The target is a zinc ribbon domain-containing protein from Alphaproteobacteria.

Target sequence: MSLLCQSCGMPFSRSGLAHGHESDGSPSADYCALCYDGGVFLQPAMKRTSMQHLVMHSFEREGWPNAAAWAATRHIAFLKRWRGTKTPQT

Starting nanobody, numbered sequentially along the chain: QVQLQESGGGLVQAGGSLRLSCAKSGRIPFVKAMGWFRQAPGKEREFVAAIRLETAITNYADSVKGRFTILRDKGMNTAYLQMNSLEPEDTAVYYCAAAARLTTDEGRYAFWGQGTQVTVSS

Backbone model:
Amino acid sequence: MSLLCQSCGMPFSRSGLAHGHESDGSPSADYCALCYDGGVFLQPAMKRTSMQHLVMHSFEREGWPNAAAWAATRHIAFLKRWRGTKTPQT
Amino acid sequence: QVQLQESGGGLVQAGGSLRLSCAKSGRIPFVKAMGWFRQAPGKEREFVAAIRLETAITNYADSVKGRFTILRDKGMNTAYLQMNSLEPEDTAVYYCAAAARLTTDEGRYAFWGQGTQVTVSS
């Protein structure tokens, strides 16, 4: 089981975030219930930069300065969903 | 980092009213619905009501239609459950939950509160 959702970067254990499910109903090891269900991403056309901006904006709405919110979202580029050479989109 | 906190539970006489609140701490992407479930002693947890945050479209369990109303605030961080005409069979722990879409399926809810007790005396 991954420590972070490999799509949005949210931690599973600290936030109580539920895992998404594969098409056979088994829990996803990598993806959370906000991003993934039935073996597919719930926002399949989402781009990496859009995900970074959405998460950054969420931090800013919680009162984080812009620079801190930016820094907190750089790791998204390295999550399994967003590594371009390993997950070609059709 | 993200918490759902229920409040407003308590003891009320049959026929009375109670309003539950659920505050979502932090703004997370893709939370688009909030819902309420309940679990009475010795029973499975059951769906009560859900609301889609952007549109206020609602869904209710048949057992509560006409008596309960789910609402949300303009900031979309808080859901409310207004419970009227309460009956002793409404006695349960009420749980708030958040999801990526409006659903009655508890398995699709990504975050859960710890619950608040509602007791309806006769």
């Amino acid at each position: 089981m991954s420590l972070l959702c490999q799509s949005c970067g949210m931690p599973f254990s600290r936030s109580g975030l539920a895992h998404g499910h594969e098409s056979d109903g088994s829990p996803s090891a990598d993806y959370c219930a906000l991003c993934y269900d039935g073996g597919v991403f719930l926002q399949p056309a989402m781009k990496r930069t859009s995900m970074q901006h959405l998460v950054m904006h969420s931090f800013e709405r919680e009162g984080w300065p812009n620079a801190a919110a930016w820094a907190a979202t750089r790791h998204i580029a390295f999550l399994k969903r967003w590594r371009g050479t390993k997950t070609p989109q059709t | 980092q993200v918490q759902l906190q229920e409040s407003g539970g308590g003891l009320v006489q049959a026929g009375g009213s109670l309003r539950l609140s659920c505050a979502k701490s932090g703004r997370i992407p893709f939370v688009k619905a909030m819902g309420w479930f309940r679990q009475a002693p010795g029973k499975e947890r059951e769906f009560v009501a859900a609301i889609r945050l952007e549109t206020a479209i609602t869904n209710y369990a048949d057992s509560v239609k006409g008596r309960f109303t789910i609402l949300r605030d303009k900031g979309m961080n808080t859901a409310y459950l207004q419970m009227n005409s309460l009956e002793p069979e409404d006695t349960a722990v009420y749980y708030c939950a958040a999801a990526a879409r409006l659903t009655t399926d508890e398995g699709r809810y990504a975050f859960w509160g710890q619950g608040t007790q509602v007791t309806v005396s006769s």

All structures and changes in binding described here were computed, not measured.

## Round 1: G26->S/R27->K/R108->W

In the starting binder, CDR1's G26 grazed target E62, while R27 lay against target R61 and made backbone hydrogen bonds to S58 and E62. CDR3's R108 formed a salt bridge with target D37. The predicted change in binding for G26->S/R27->K/R108->W was a large decrease, and the starting design remained the template.

The variant could not be placed reliably on the target. Losing the salt bridge is a plausible cause, although the substitutions were not separated.

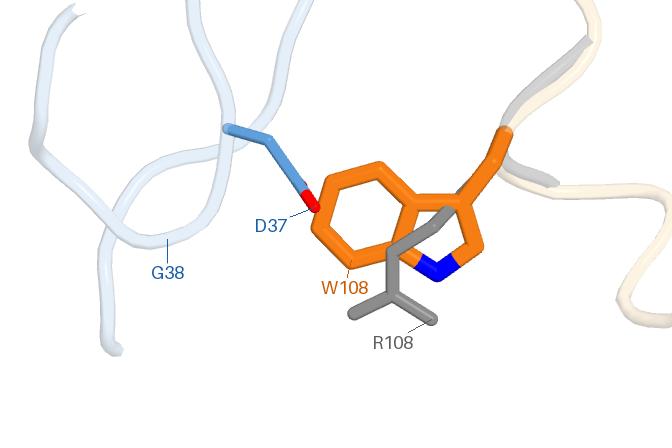
R108->W overlaid on the template's pose near target D37 and G38, with the old side chain gray, the new one orange and target residues blue. In every panel, a dashed line is a polar contact in that particular model; a bond that most other predictions lack is treated as absent in the text.

## Round 2: I28->V/A99->R/F111->V

Binder I28 rested on target M10, binder A99 skimmed target L34, and CDR3's F111 sat among target M10, S15, G16, L17 and L34. Predicted affinity after I28->V/A99->R/F111->V was reduced, so the template was kept.

The binder shifted. Its V111 reached only target G16 and L17, its V28 left target M10, and its R99 found no stable partner. The smaller side chains probably covered the M10 patch less well, and new contacts elsewhere did not compensate.

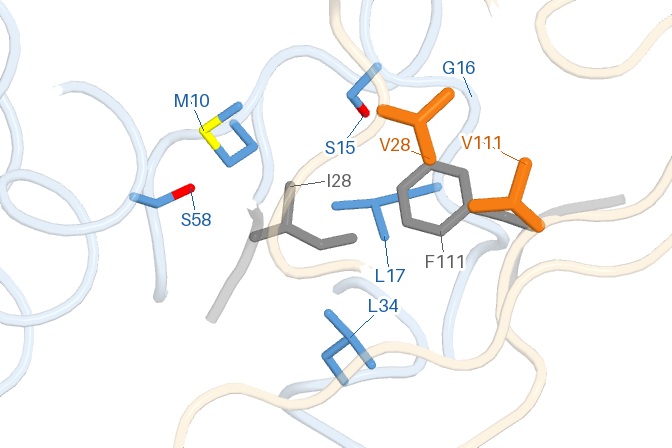
F111->V and I28->V with target M10, S15, G16, L17, L34 and S58.

## Round 3: F30->L/G107->K

CDR1's F30 contacted target C35, Q43, M46, M51 and L54, while CDR3's G107 hardly reached target H21. In the prediction, F30->L/G107->K pushed binding upward, and the variant became the template.

Binder L30 settled against target L34 and M51, and binder K107 lay along target H21. Leucine may fit this largely hydrophobic surface more comfortably despite touching less of it, or lysine may add packing that glycine cannot. Neither can be credited alone.

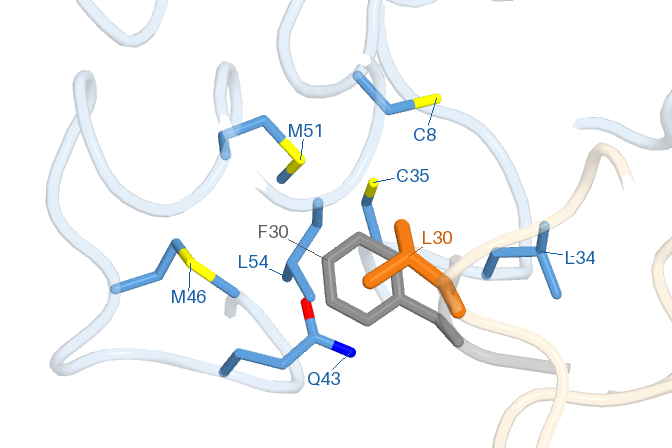
F30->L among target L34, C35, Q43, M46, M51 and L54.

## Round 4: R52->E/T55->S

R52 and T55, in the binder's CDR2, had no lasting contact with the target. R52->E/T55->S seemed not to matter for predicted binding and was not carried forward.

The new residues did not engage the target either. Even a charge reversal was tolerated, presumably because these positions lay outside the interface.

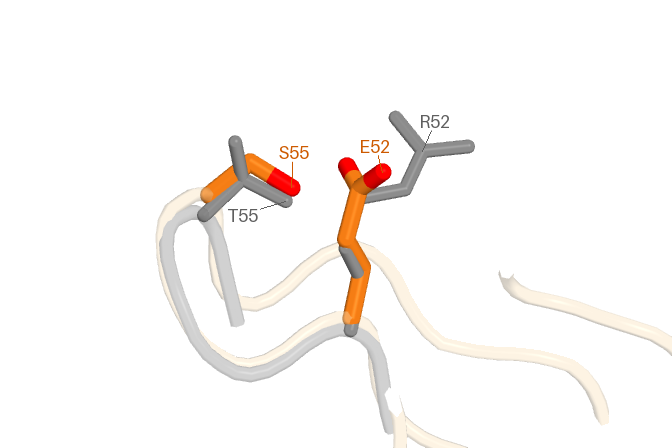
R52->E and T55->S, with no target residue near enough to draw.

## Round 5: I28->V/F111->S

The binder's I28 and F111 shared target M10, with the phenylalanine also covering target S15, G16, L17 and L34. For I28->V/F111->S, the computed change in binding was a steep decrease, and the template stood.

Binder V28 only brushed target S58, and binder S111 only brushed target S15 and G16. A small polar serine is an unlikely replacement for a ring on nonpolar side chains, though shortening I28 may also have contributed.

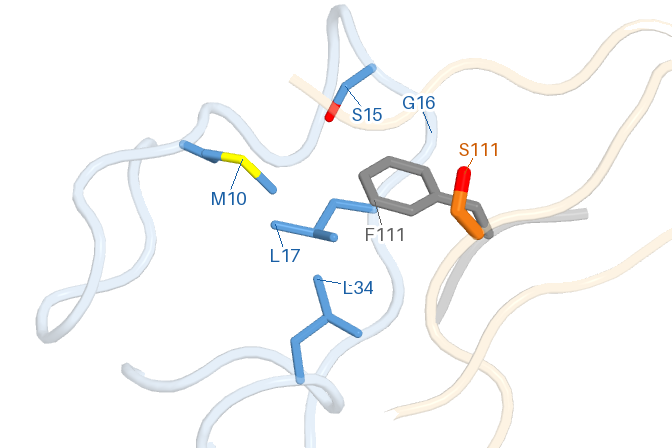
F111->S beside target M10, S15, G16, L17 and L34.

## Round 6: K107->R/F111->W

In CDR3, K107 leaned on target H21, and F111 occupied the patch around target M10 and L17. Modelled affinity after K107->R/F111->W was greatly reduced, and neither substitution was kept.

Binder R107 still met target H21, and W111 retained the phenylalanine's partners except target G16. Such similar contacts do not explain so large a loss. The larger ring may have fitted poorly, but it was not tested alone.

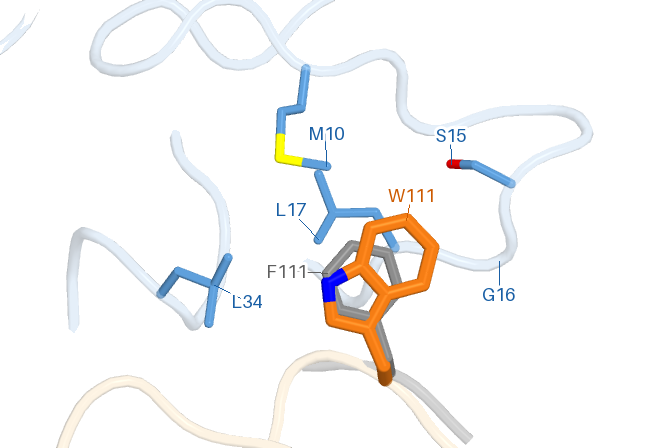
F111->W against target M10, S15, G16, L17 and L34.

## Round 7: Y109->N/F111->L

Binder Y109 lightly touched target A18 and A33, while binder F111 held its patch, including target S15 through L17. Y109->N/F111->L pushed predicted binding sharply downward, leaving the template as it was.

No dependable pose emerged, so there were no new contacts to read. Leucine may lack the flat shape this patch suits, or tyrosine may have supported the conformation of CDR3.

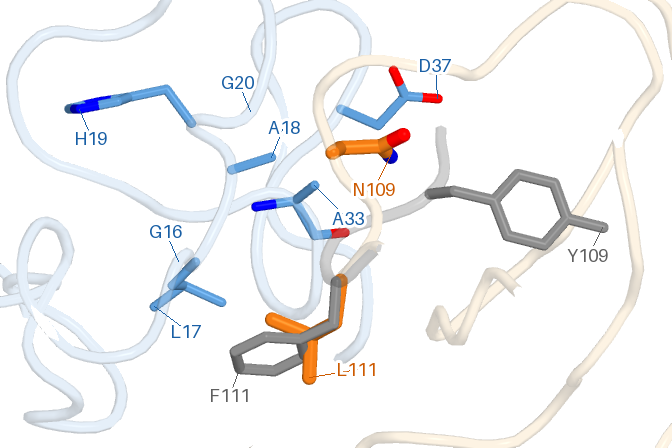
F111->L and Y109->N overlaid on the template's pose near target G16, L17, A18, A33 and D37.

## Round 8: R108->F

Binder R108 both lay against target D37 and paired with its negative charge. R108->F seemed to hurt predicted binding badly, and arginine stayed.

Binder F108 still touched target D37 but could form no salt bridge, and a new one between binder R27 and target E62 did not make up the loss. This isolated substitution suggests that charge matters more than bulk here, consistent with the tryptophan in round 1.

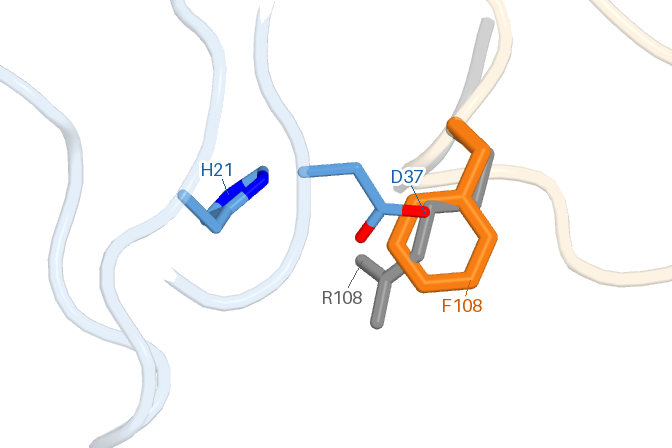
R108->F next to target H21 and D37.

## Round 9: G26->R

In the current template, CDR1's G26 made a backbone hydrogen bond to target E62. The predicted change in binding for G26->R was an increase, and R26 joined L30 and K107 in the template.

The arginine rested against target E62. It probably helped by adding contact surface where there had been no side chain. Its charge may also suit the glutamate, although no salt bridge appeared.

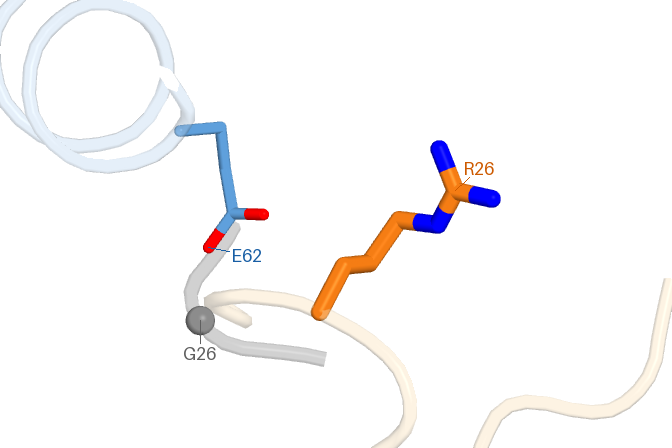
G26->R beside target E62.

## Round 10: V31->A/A100->Q

CDR1's V31 and CDR3's A100 both pressed on target L34. Affinity after V31->A/A100->Q was predicted to be reduced, and the pair was dropped.

Binder A31 scarcely reached target L34, whereas binder Q100 kept that contact and added target Q43. Binder R27 also lost its hydrogen bond to target S58. Thinner hydrophobic cover over L34 is a reasonable explanation, though either substitution could be responsible.

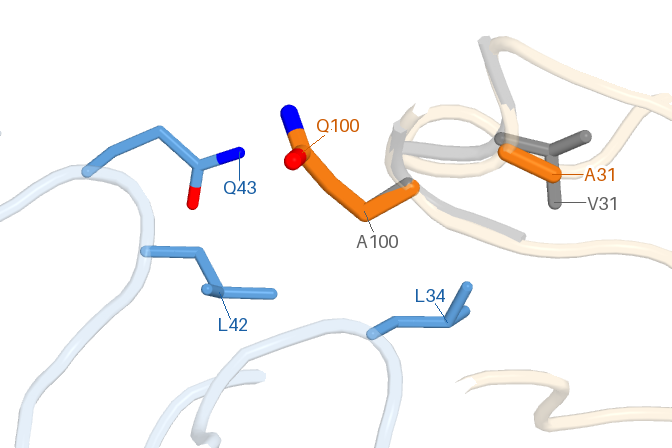
A100->Q and V31->A with target L34, L42 and Q43.

## Round 11: A99->F/R101->I/A110->E

Within CDR3, A99 grazed target L34, and R101 lay on target L42 and hydrogen-bonded to its backbone. Binder A110 made a backbone-to-backbone hydrogen bond with target A18 and nestled against A33 and L34. A99->F/R101->I/A110->E drove modelled binding far downward, so the template was unchanged.

The variant had no trustworthy placement. A charged glutamate in alanine's snug nonpolar site is a likely problem, but the other substitutions cannot be excluded.

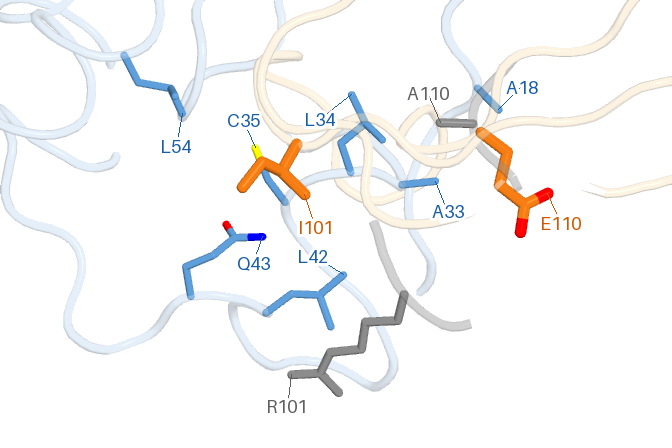
A110->E and R101->I overlaid on the template's pose near target A18, A33, L34 and L42.

## Round 12: P29->L/A100->E/Y109->F

Binder P29 sat on target S58, binder A100 on target L34, and binder Y109 at the edge of target A18 and A33. P29->L/A100->E/Y109->F appeared to hurt computed binding severely and was not adopted.

Binder L29 reached target V55, and binder F109 stayed peripheral. Binder E100 touched target L34 and L42 and hydrogen-bonded to Q43, while the binder's L30 and R101 lost their packing on target M51 and L42, respectively. Placing a charge between leucines may have cost more than the hydrogen bond returned.

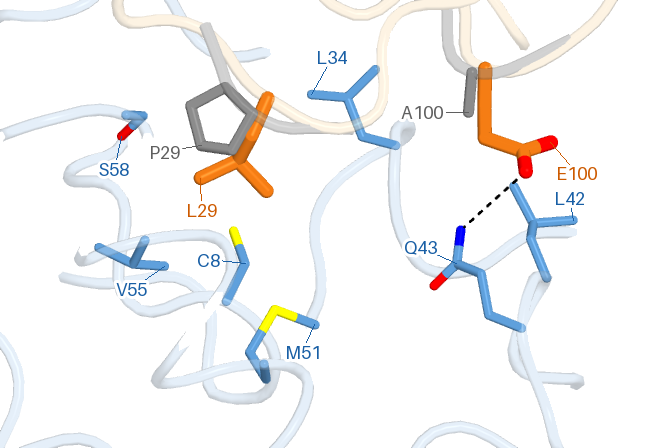
P29->L and A100->E with target L34, L42, Q43, M51, V55 and S58.

## Round 13: T55->S

CDR2's T55 had no regular partner on the target. The predicted change in binding for T55->S was essentially none, and threonine was retained.

Serine likewise stayed clear of the target, in agreement with round 4.

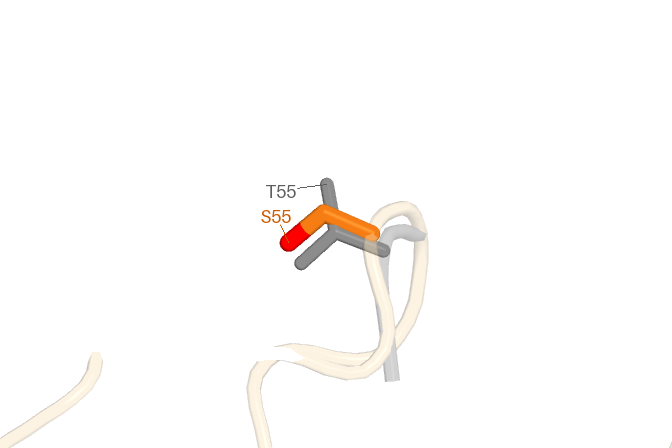
T55->S, with no target residue close enough to show.

## Round 14: R27->Y/Y109->E/F111->V

Binder R27 made a backbone hydrogen bond to target S58 and lay against the like-charged target R61. Binder Y109 skimmed target A18 and A33, and binder F111 now covered target S15, G16 and L17. Expected affinity after R27->Y/Y109->E/F111->V was reduced, and the template stayed.

Binder Y27 kept arginine's contacts without the charge repulsion, E109 remained marginal, and V111 only grazed target S15 and L17. Binder R101 traded target L42 for a salt bridge with D37. Losing the F111 ring may have outweighed any electrostatic relief.

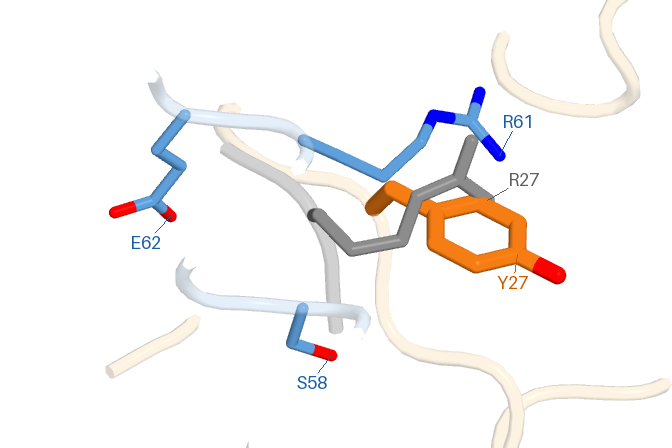
R27->Y beside target S58, R61 and E62.

## Round 15: P29->V/R101->F/T104->D

Binder P29 touched target S58, binder R101 held target L42 through packing and a hydrogen bond, and CDR3's T104 had no consistent contact. P29->V/R101->F/T104->D pushed predicted binding upward, and all three entered the template.

Binder V29 met L54 and V55 on the target helix, binder F101 lay on target L42, and binder D104 stayed free. Binder F111 regained target L34, while binder R27 moved off target R61 and binder R26 off target E62. Better hydrophobic matching at positions 29 and 101 is plausible, but no substitution was isolated.

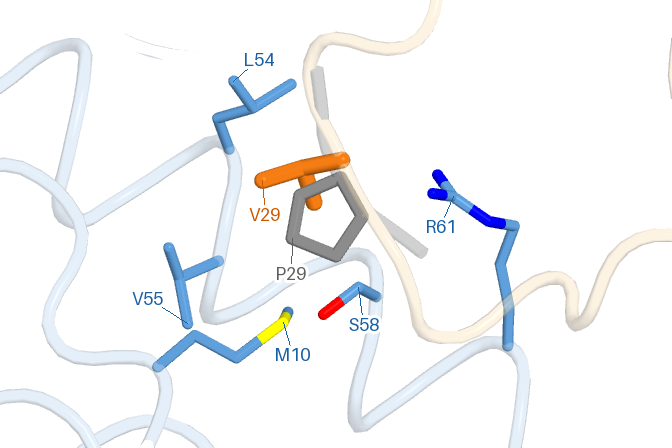
P29->V with target M10, L54, V55, S58 and R61.

## Round 16: A110->S

Binder A110 tucked against target A33 and L34, its backbone bonded to that of target A18. A110->S seemed to hurt modelled binding greatly, so alanine was kept.

One added hydroxyl left the binder without a reliable pose. Together with the glutamate in round 11, this suggests a site with little tolerance for extra size or polarity.

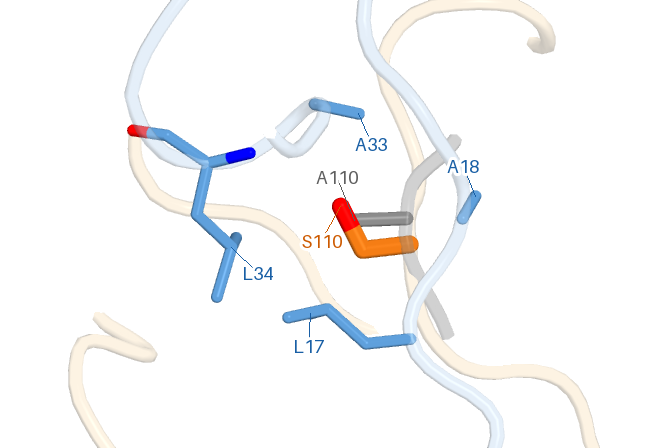
A110->S overlaid on the template's pose near target L17, A18, A33 and L34.

## Round 17: L30->R

Binder L30 now rested on target M51 and L54. The computed change in binding for L30->R was a large decrease, and leucine remained.

Arginine touched target C8 and L54 but not M51, and binder V29 lost target V55. This surface had accommodated both phenylalanine and leucine, so it probably disfavors a buried charge.

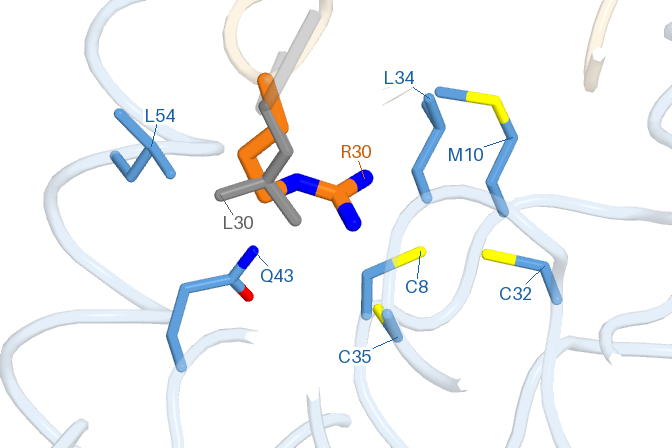
L30->R among target C8, M10, L34, C35 and L54.

## Round 18: R26->G/V29->P

Binder R26 lay against target R61 and made a backbone hydrogen bond to it, while binder V29 contacted target L54 and V55. Predicted affinity after R26->G/V29->P, which restored two starting residues, was much reduced, and the template was retained.

Binder G26 merely brushed target E62, and binder P29 touched target M10, L54 and S58 but not V55. Binder R27 left target E62 and returned beside the positive R61. That repulsion and the loss of R26, favored in round 9, may both have contributed, so proline's share is uncertain.

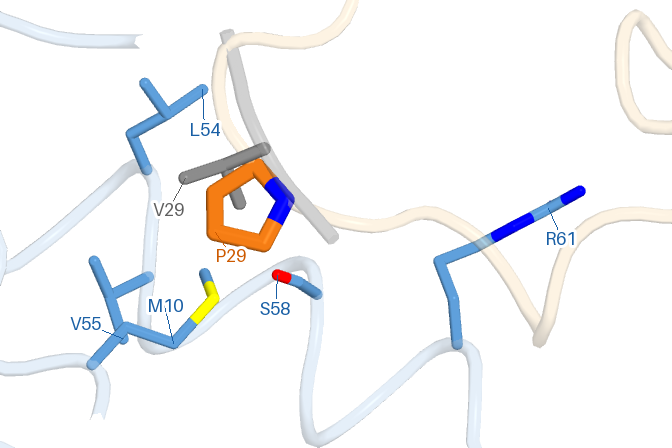
V29->P near target M10, L54, V55, S58 and R61.

## The resulting design

The best design came from round 15 and carried G26->R/P29->V/F30->L/R101->F/T104->D/G107->K. It was predicted to bind far better than the start, with a confidently modelled interface.

Final sequence: QVQLQESGGGLVQAGGSLRLSCAKSRRIVLVKAMGWFRQAPGKEREFVAAIRLETAITNYADSVKGRFTILRDKGMNTAYLQMNSLEPEDTAVYYCAAAAFLTDDEKRYAFWGQGTQVTVSS

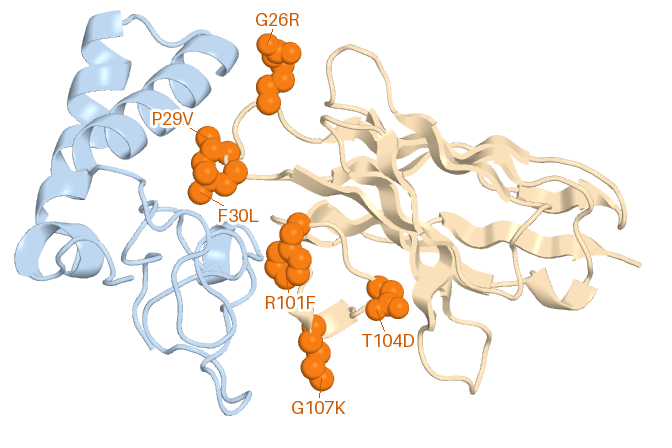
The whole final complex, with the target pale blue, the binder pale orange and side chains that differ from the start as orange spheres.

## What the target wants

The predictions favor an interface carried by CDR1 and CDR3, with CDR2 positions 52 and 55 making little difference. In CDR1, they favor arginine at 26, near target R61 and E62, and a backbone hydrogen bond from 27 to target S58. An aliphatic run follows: I28 on target M10, V29 on target L54 and V55, L30 on target M51 and L54, and V31 on target L34.

In CDR3, they favor A100 on target L34, R108 paired with target D37, a small A110 backbone-bonded to target A18, and F111 across target M10, S15, G16, L17 and L34. Every replacement of F111 fared worse, though always alongside other substitutions. The binder's F101 on target L42, like its D104 and K107, is supported only as part of a combination.

The clearest things to avoid in the binder, each predicted from a single substitution, are removing the positive charge at 108, adding even a hydroxyl at 110, and placing arginine at 30. Less directly, the predictions argue against shrinking 28 or 31 and against long polar side chains at 100.